# Editing a minibinder against an ASCH domain-containing protein

The starting design is a 64-residue minibinder with a short strand and three helices, modelled against an ASCH domain-containing protein from Eubacteriales.

Target: MSPILFNTEMVQAILDGRKTVTRRVVKPQPDGRPVPMTKDSCWPGYFAIQGTEEVVQLPYQPGDILWVRETWSRVETGQYLYRADNENPLSFLGWRPSIHMPREAARIFLRVTSVRVERLQWITPQQIDAEGCCEYAYNAKTGRLAPSGPSWFKIMWDKTVKPADWSVYGWDANPWVWVIEFERCKRSENWK

Starting design: QEWIPFALVTQPEYAKGFSPRRQRILRRARKLERRLRRERREGESDEALRERILRELNRFLDSQ

Co-folded model of the target and the binder:
């Protein structure tokens, strides 16, 4: 059972049932179009790079169960807390980064239903909704909210990419991305 | 004009640009959003819920 990291906003979107897909850059970016290898091949879980002899391994496969790593804390009694559930100032609770969350603290589990590769900019408005990104934008000048549009996904995407990497993985670079669809599933007593 | 993702308004990099009063208002607005989302009406579509939440959040913000 593999881990997957989400920031607090994305965890909230998963818990709300809004987020059913996530996009992750293909690293390194291939020199050709990745295409699925046939299911009869000796290379399950790989994509071939058209025009080359290279392959790239899927980060996840359909049917995989993932455990969500999120911003977390642990109180003295041993109880786990999750930033996605708490609204209070963060410094009082000593929030721990998601990358340090142990598997036994996991409470959200996802079943991978589909994995494909696309150019980032092929995303449609319906797919932006399924990404569960911010539905509203706050205007600091007027103090009011407005609906987010498709251009907001670009802003959110670039915020997750270091400025030094924008030329390769930023929105304007239109990188190849893994498109990973999933659904929440209940914890099974048989999962390790 | 400066637009901020509403989901991020309480994060330190954005919140430090607001007065303590504005920070409290935005935290309350985020809490209100989550409460309203848990209170989906029977038969309410995702689009209808998003629109209702937006109206209620702006009503709250206008009253502050």
């Amino acid at each position: 059972m593999s881990p997957i990291l989400f920031n607090t906003e994305m965890v909230q979107a998963i818990l709300d049932g809004r987020k059913t897909v996530t996009r992750r850059v293909v690293k390194p970016q291939p020199d050709g179009r990745p295409v699925p290898m046939t299911k009869d091949s000796c290379w399950p879980g790989y994509f071939a790079i058209q025009g080359t002899e290279e392959v790239v391994q899927l980060p996840y496969q359909p049917g995989d169960i993932l455990w969500v790593r999120e911003t977390w804390s642990r109180v003295e009694t041993g109880q786990y807390l999750y930033r996605a559930d708490n609204e209070n100032p963060l410094s009082f609770l000593g929030w721990r980064p998601s990358i340090h969350m142990p598997r036994e603290a996991a409470r959200i589990f996802l079943r991978v239903t589909s994995v494909r590769v696309e150019r980032l900019q092929w995303i449609t408005p319906q797919q932006i909704d399924a990404e569960g990104c911010c539905e509203y934008a706050y205007n600091a000048k007027t103090g009011r909210l407005a609906p987010s549009g498709p251009s907001w996904f670009k802003i959110m995407w670039d915020k997750t990419v270091k400025p030094a990497d924008w030329s390769v993985y930023g929105w304007d670079a239109n990188p190849w991305v893994w498109v990973i669809e999933f659904e929440r599933c209940k914890r099974s007593e048989n999962w390790k | 004009q400066e637009w901020i993702p509403f989901a991020l308004v309480t994060q330190p990099e954005y919140a430090k640009g607001f007065s303590p009063r504005r920070q409290r208002i935005l935290r309350r607005a985020r809490k209100l959003e989550r409460r309203l989302r848990r209170e989906r009406r029977e038969g309410e579509s995702d689009e209808a819920l998003r629109e209702r939440i937006l109206r209620e959040l702006n009503r709250f913000l206008d009253s502050q």

The binder's E2, I4 and F6 form backbone hydrogen bonds with target A140, Y138 and Y136, pairing with the edge of a target strand. Helix 3 lays leucines across target Y136 and L145. Helix 2 faces charged target residues D16, R18, E87 and E135, while helix 1 reaches target K159.

All structures and binding effects here are computed rather than measured. Each mutant is compared with the template, the best design so far, and residues belong to the binder unless marked as the target's.

## R30K and R37Y

Q: Are R30K and R37Y bad news for binding?

A: No, they are predicted to be good news.

In helix 2, K30 drops the arginine's hydrogen bond to target Q12. Y37 still rests against target D16 and R18, but gives up salt bridges to target D16 and E135. Removing a positive charge beside target R18 may outweigh those losses, though neither edit is tested alone. Both enter the template.

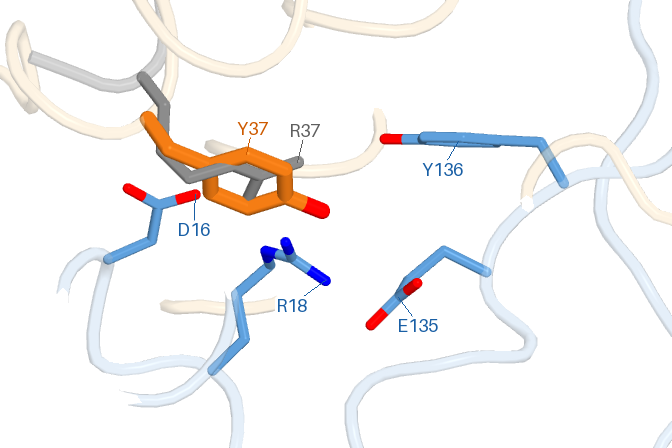
R37Y beside target D16, R18 and E135, with the old side chain gray, the new one orange and target residues blue. Throughout, dashed lines are the polar contacts of just the one model drawn; only those that persist from model to model count as bonds in the text.

## L8F

Q: Does L8F weaken binding?

A: No, it strengthens predicted binding.

This loop leucine touches target M156. Phenylalanine keeps that contact and also reaches target E9, so the larger ring probably covers more surface. F8 is carried forward.

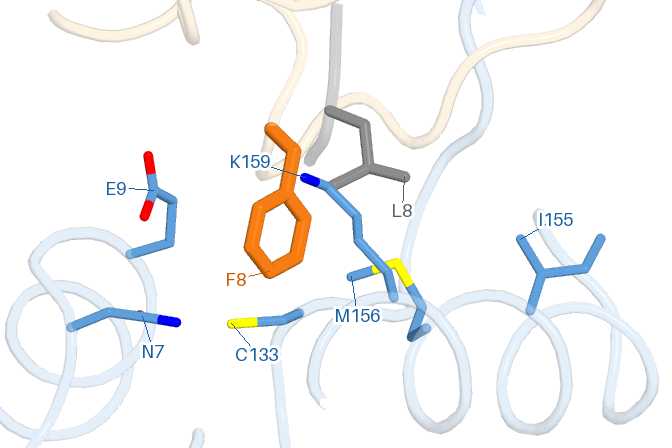
L8F among target E9, C133, M156 and K159.

## E33L and R50Y

Q: Can the mutant with E33L and R50Y out-bind the template?

A: No, it is predicted to fall far short.

L33 removes a negative charge near target E135 but only grazes the surface. In helix 3, Y50 keeps the backbone hydrogen bond to target Y136 and adds packing, yet loses the arginine's salt bridge to target D129. That lost charge pair is a plausible cause.

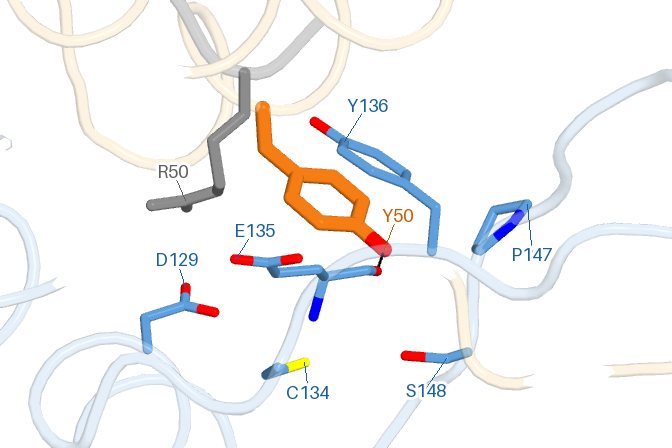
R50Y with target D129, E135, Y136 and P147.

## I4S, R22T and R27Y

Q: Do I4S, R22T and R27Y add up to a gain in affinity?

A: No, predicted affinity drops sharply.

In the template, I4 pairs with the backbone of target Y138, R22 hydrogen-bonds to the same residue, and R27 meets target E87 and N88. The mutant cannot be placed reliably, so its contacts are unknown. Serine favors strands less than isoleucine does and might loosen the pairing, but any of the edits could contribute.

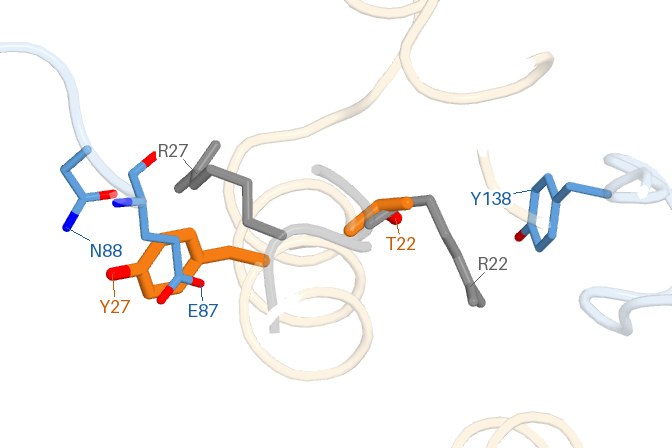
R22T and R27Y near target E87, N88 and Y138, with the mutant laid onto the template's pose.

## Q11H and R50K

Q: Which binds more tightly, the template or the mutant with Q11H and R50K?

A: Neither; they look equivalent in the prediction.

H11, in a loop, stays against target E9 without glutamine's hydrogen bond. K50 preserves the arginine's contacts, including the salt bridge to target D129, suggesting that either positive side chain serves. The template stays.

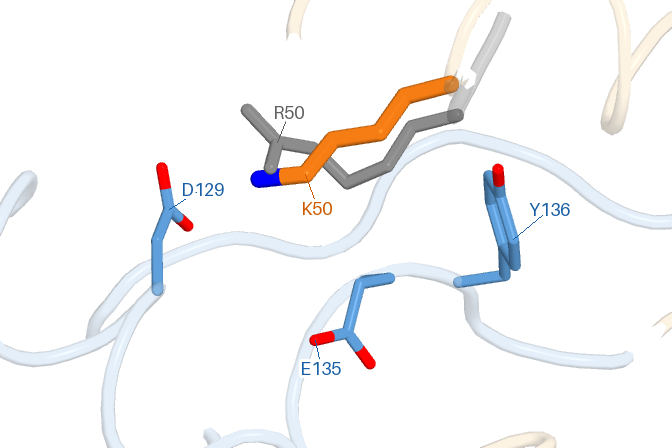
R50K beside target D129, E135 and Y136.

## E33K

Q: Is E33K worth making?

A: Not for binding; little change is expected.

Reversing this helix 2 charge turns repulsion from target E135 into a salt bridge and adds contact with target Y136. It also puts lysine near the positive target R18, which may cancel the benefit. The template keeps E33.

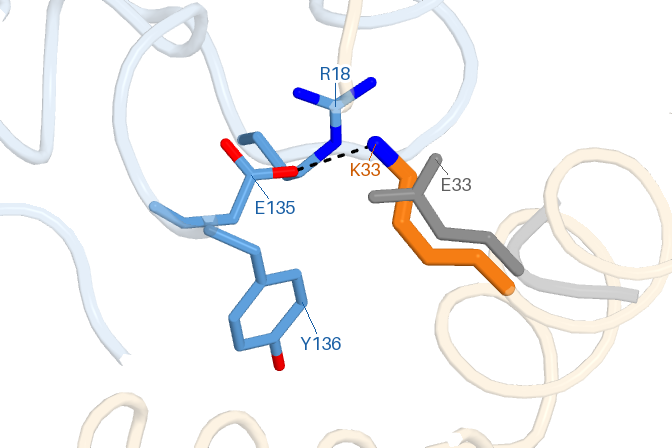
E33K with target R18, E135 and Y136.

## Y14N

Q: Is Y14N bad news for binding?

A: Yes, predicted binding weakens.

Y14 in helix 1 lies against target K159, whereas the shorter asparagine finds no lasting contact. Neighboring E13 also loses its salt bridge to that lysine, so the ring may help hold this patch together. Y14 stays.

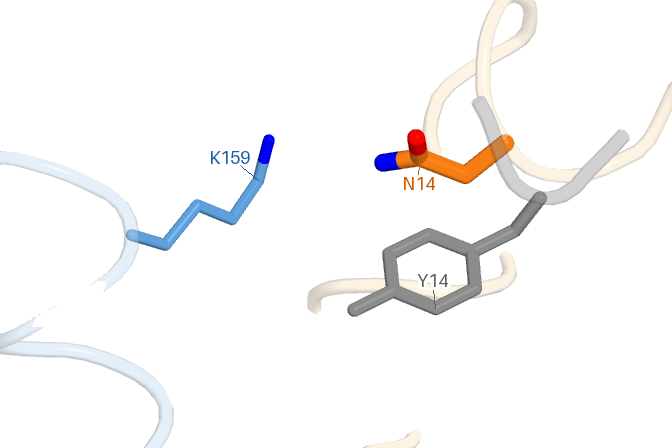
Y14N next to target K159.

## A7L and E33D

Q: Do A7L and E33D weaken binding?

A: No, modelled binding looks about the same.

Loop residue 7 trades contact with target C133 for target E9 and M10. D33 forms a salt bridge with target R18, where E33 sat near the like charge of target E135. The contacts do not explain why this brings no gain, and neither edit is kept.

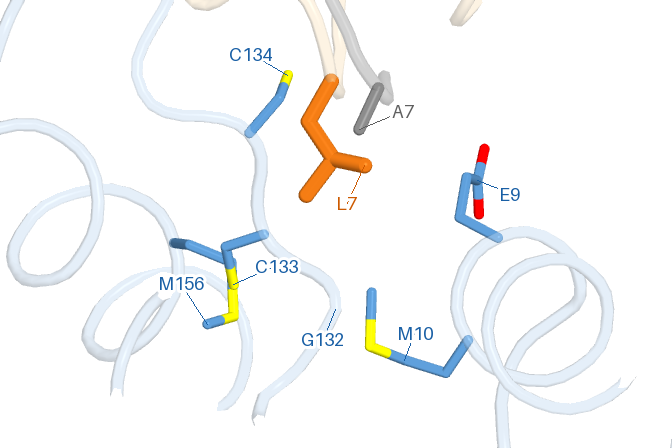
A7L among target E9, M10 and C133.

## Q11H

Q: Can Q11H alone out-bind the template?

A: No, the prediction is a tie.

Histidine again touches target E9 without the hydrogen bond that glutamine makes. That bond seems to matter little, perhaps because water can replace it. The template is unchanged.

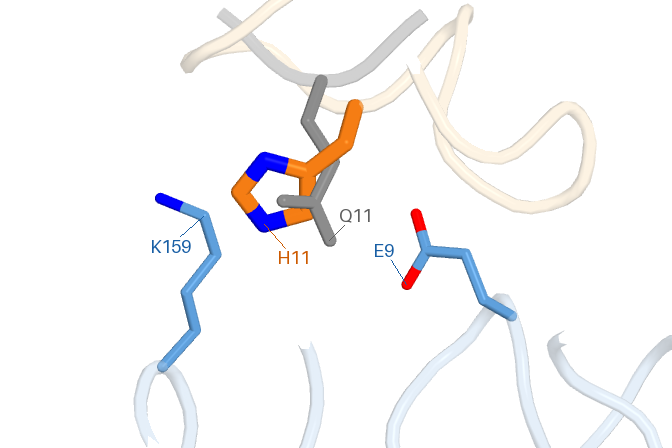
Q11H with target E9 and K159.

## Q11F and L54Y

Q: Are Q11F and L54Y a gain-of-affinity pair?

A: No, they greatly reduce predicted affinity.

F11 loses the hydrogen bond to target E9, but histidine loses it harmlessly, so suspicion leans toward position 54. There in helix 3, leucine nestles against target Y136, L145, A146 and P147. Tyrosine keeps those partners and adds a hydrogen bond to the backbone of target L145. Its bulk may fit poorly, though the contacts show no clear cause.

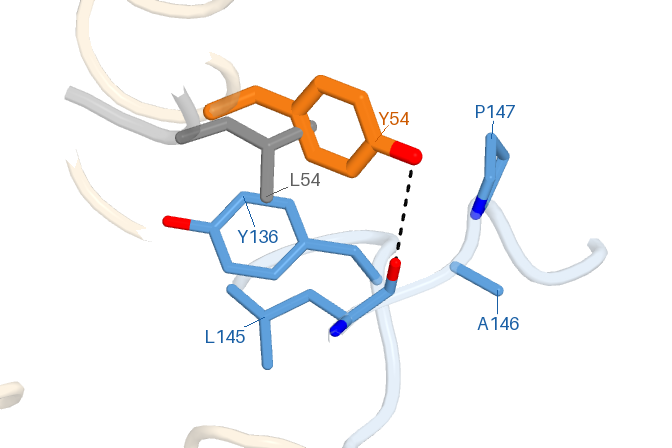
L54Y against target Y136, L145, A146 and P147.

## Q1L, R27N and Y37K

Q: Compare the template with the mutant carrying Q1L, R27N and Y37K: which binds more tightly?

A: The template, by a wide predicted margin.

Q1 only brushes the target, and L1 makes no steady contact. N27 loses the arginine's hold on target E87 and N88. K37 exchanges packing against target D16 and R18 for a salt bridge to target E135. The helix 2 losses are likely contributors, but their effects cannot be separated.

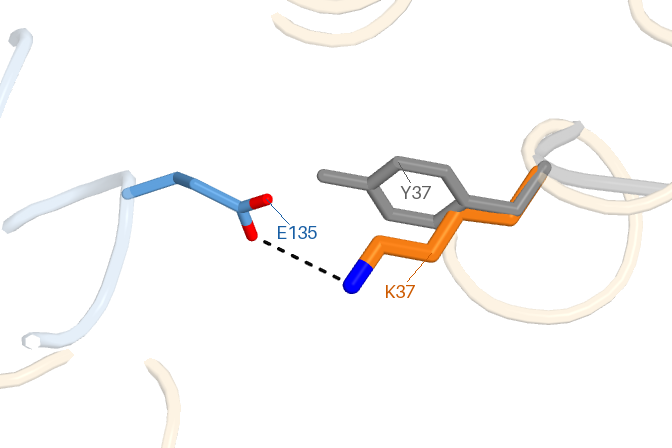
Y37K near target E135, with the old binder laid onto the new pose.

## R24Y and R50L

Q: What about R24Y with R50L, is it worth it?

A: Probably not; binding is predicted to fall steeply.

Position 24 in helix 2 has no regular target partner before or after. L50 retains contact with target E135 and the backbone bond to target Y136, but cannot form a salt bridge with target D129. This echoes the R50Y mutant, although both carry a second edit.

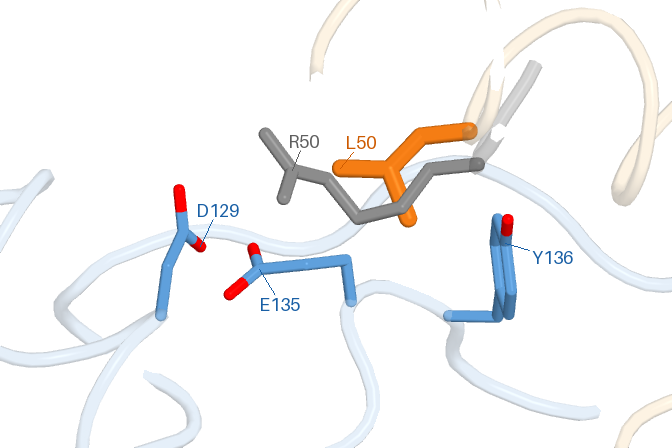
R50L beside target D129, E135 and Y136.

## L57H

Q: Does L57H spell bad news for binding?

A: Yes, computed binding is weaker.

Both side chains reach from helix 3 to target L145. The contact survives, but polar histidine is probably a poorer partner for that greasy surface. L57 stays.

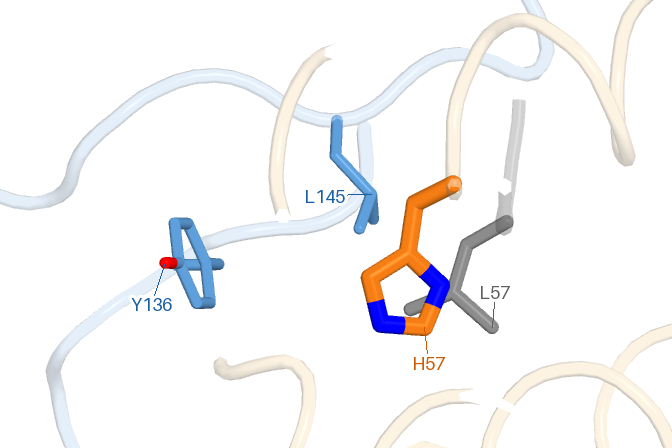
L57H with target Y136 and L145.

## E33K, R50K and I53V

Q: Do E33K, R50K and I53V together weaken binding?

A: No, they are predicted to strengthen it.

K33 again bridges to target E135 and touches target Y136. K50 keeps the salt bridge to target D129 and now also leans on target Y136. The smaller V53 stays against that same tyrosine, and Y37 gains a hydrogen bond to it.

E33K and R50K each appear in earlier ties, so trimming residue 53 may let the group settle together, but I53V is never tested alone. All three edits enter the template.

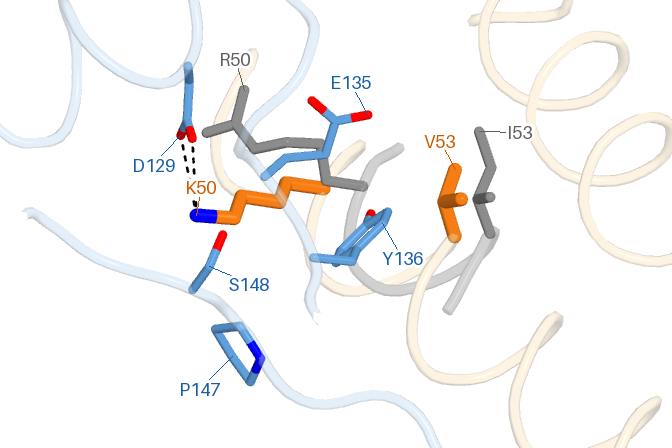
R50K and I53V around target D129, E135 and Y136.

## Q11K, L54I and L61W

Q: Can the mutant with Q11K, L54I and L61W out-bind the new template?

A: No, its predicted binding falls far short.

K11 loses the hydrogen bond to target E9, and I54 no longer reaches target A146. W61 leaves the leucine's partner, target L145, for target Y138 and G143. Disturbed packing along helix 3 is a reasonable inference, though no single edit can be blamed.

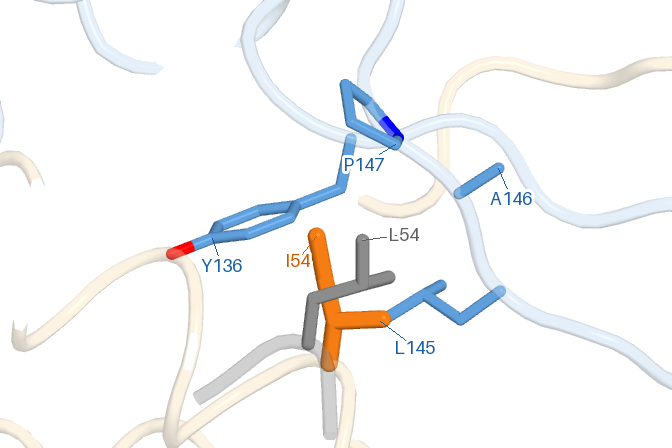
L54I against target Y136, L145, A146 and P147.

## The final design

The best design carries L8F, R30K, E33K, R37Y, R50K and I53V. It is predicted to bind far better than the start, with a confidently modelled interface.

Final design: QEWIPFAFVTQPEYAKGFSPRRQRILRRAKKLKRRLYRERREGESDEALKERVLRELNRFLDSQ

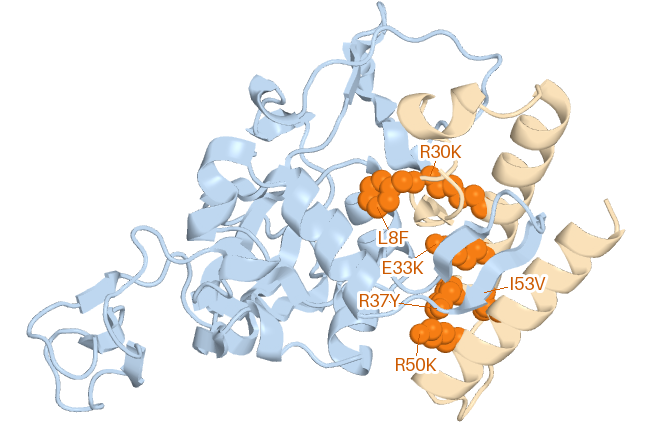
The final complex, with the target pale blue, the binder pale orange and side chains that differ from the start as orange spheres.

## What this target wants

The predictions favor a binder that pairs its backbone with the target's strand edge through residues 2, 4 and 6, with W3 and F6 packing alongside. Leucines at 54, 57 and 61 suit the hydrophobic patch around target L145. Mutants with bulkier, more polar or differently branched residues there all fare worse, though only L57H is tested alone.

Aromatic rings are favored at 8, against target E9 and M156, at 14, beside target K159, and probably at 37, against target R18. Position 50 appears to need a positive charge for target D129, and does best as lysine alongside K33 and V53, all surrounding target Y136.

The predictions argue against neutralizing position 50, shrinking Y14 to asparagine, or changing I4 together with the helix 2 arginines at 22 and 27. They also caution against trusting a new salt bridge or hydrogen bond on sight, since several mutants add one without any gain in predicted binding.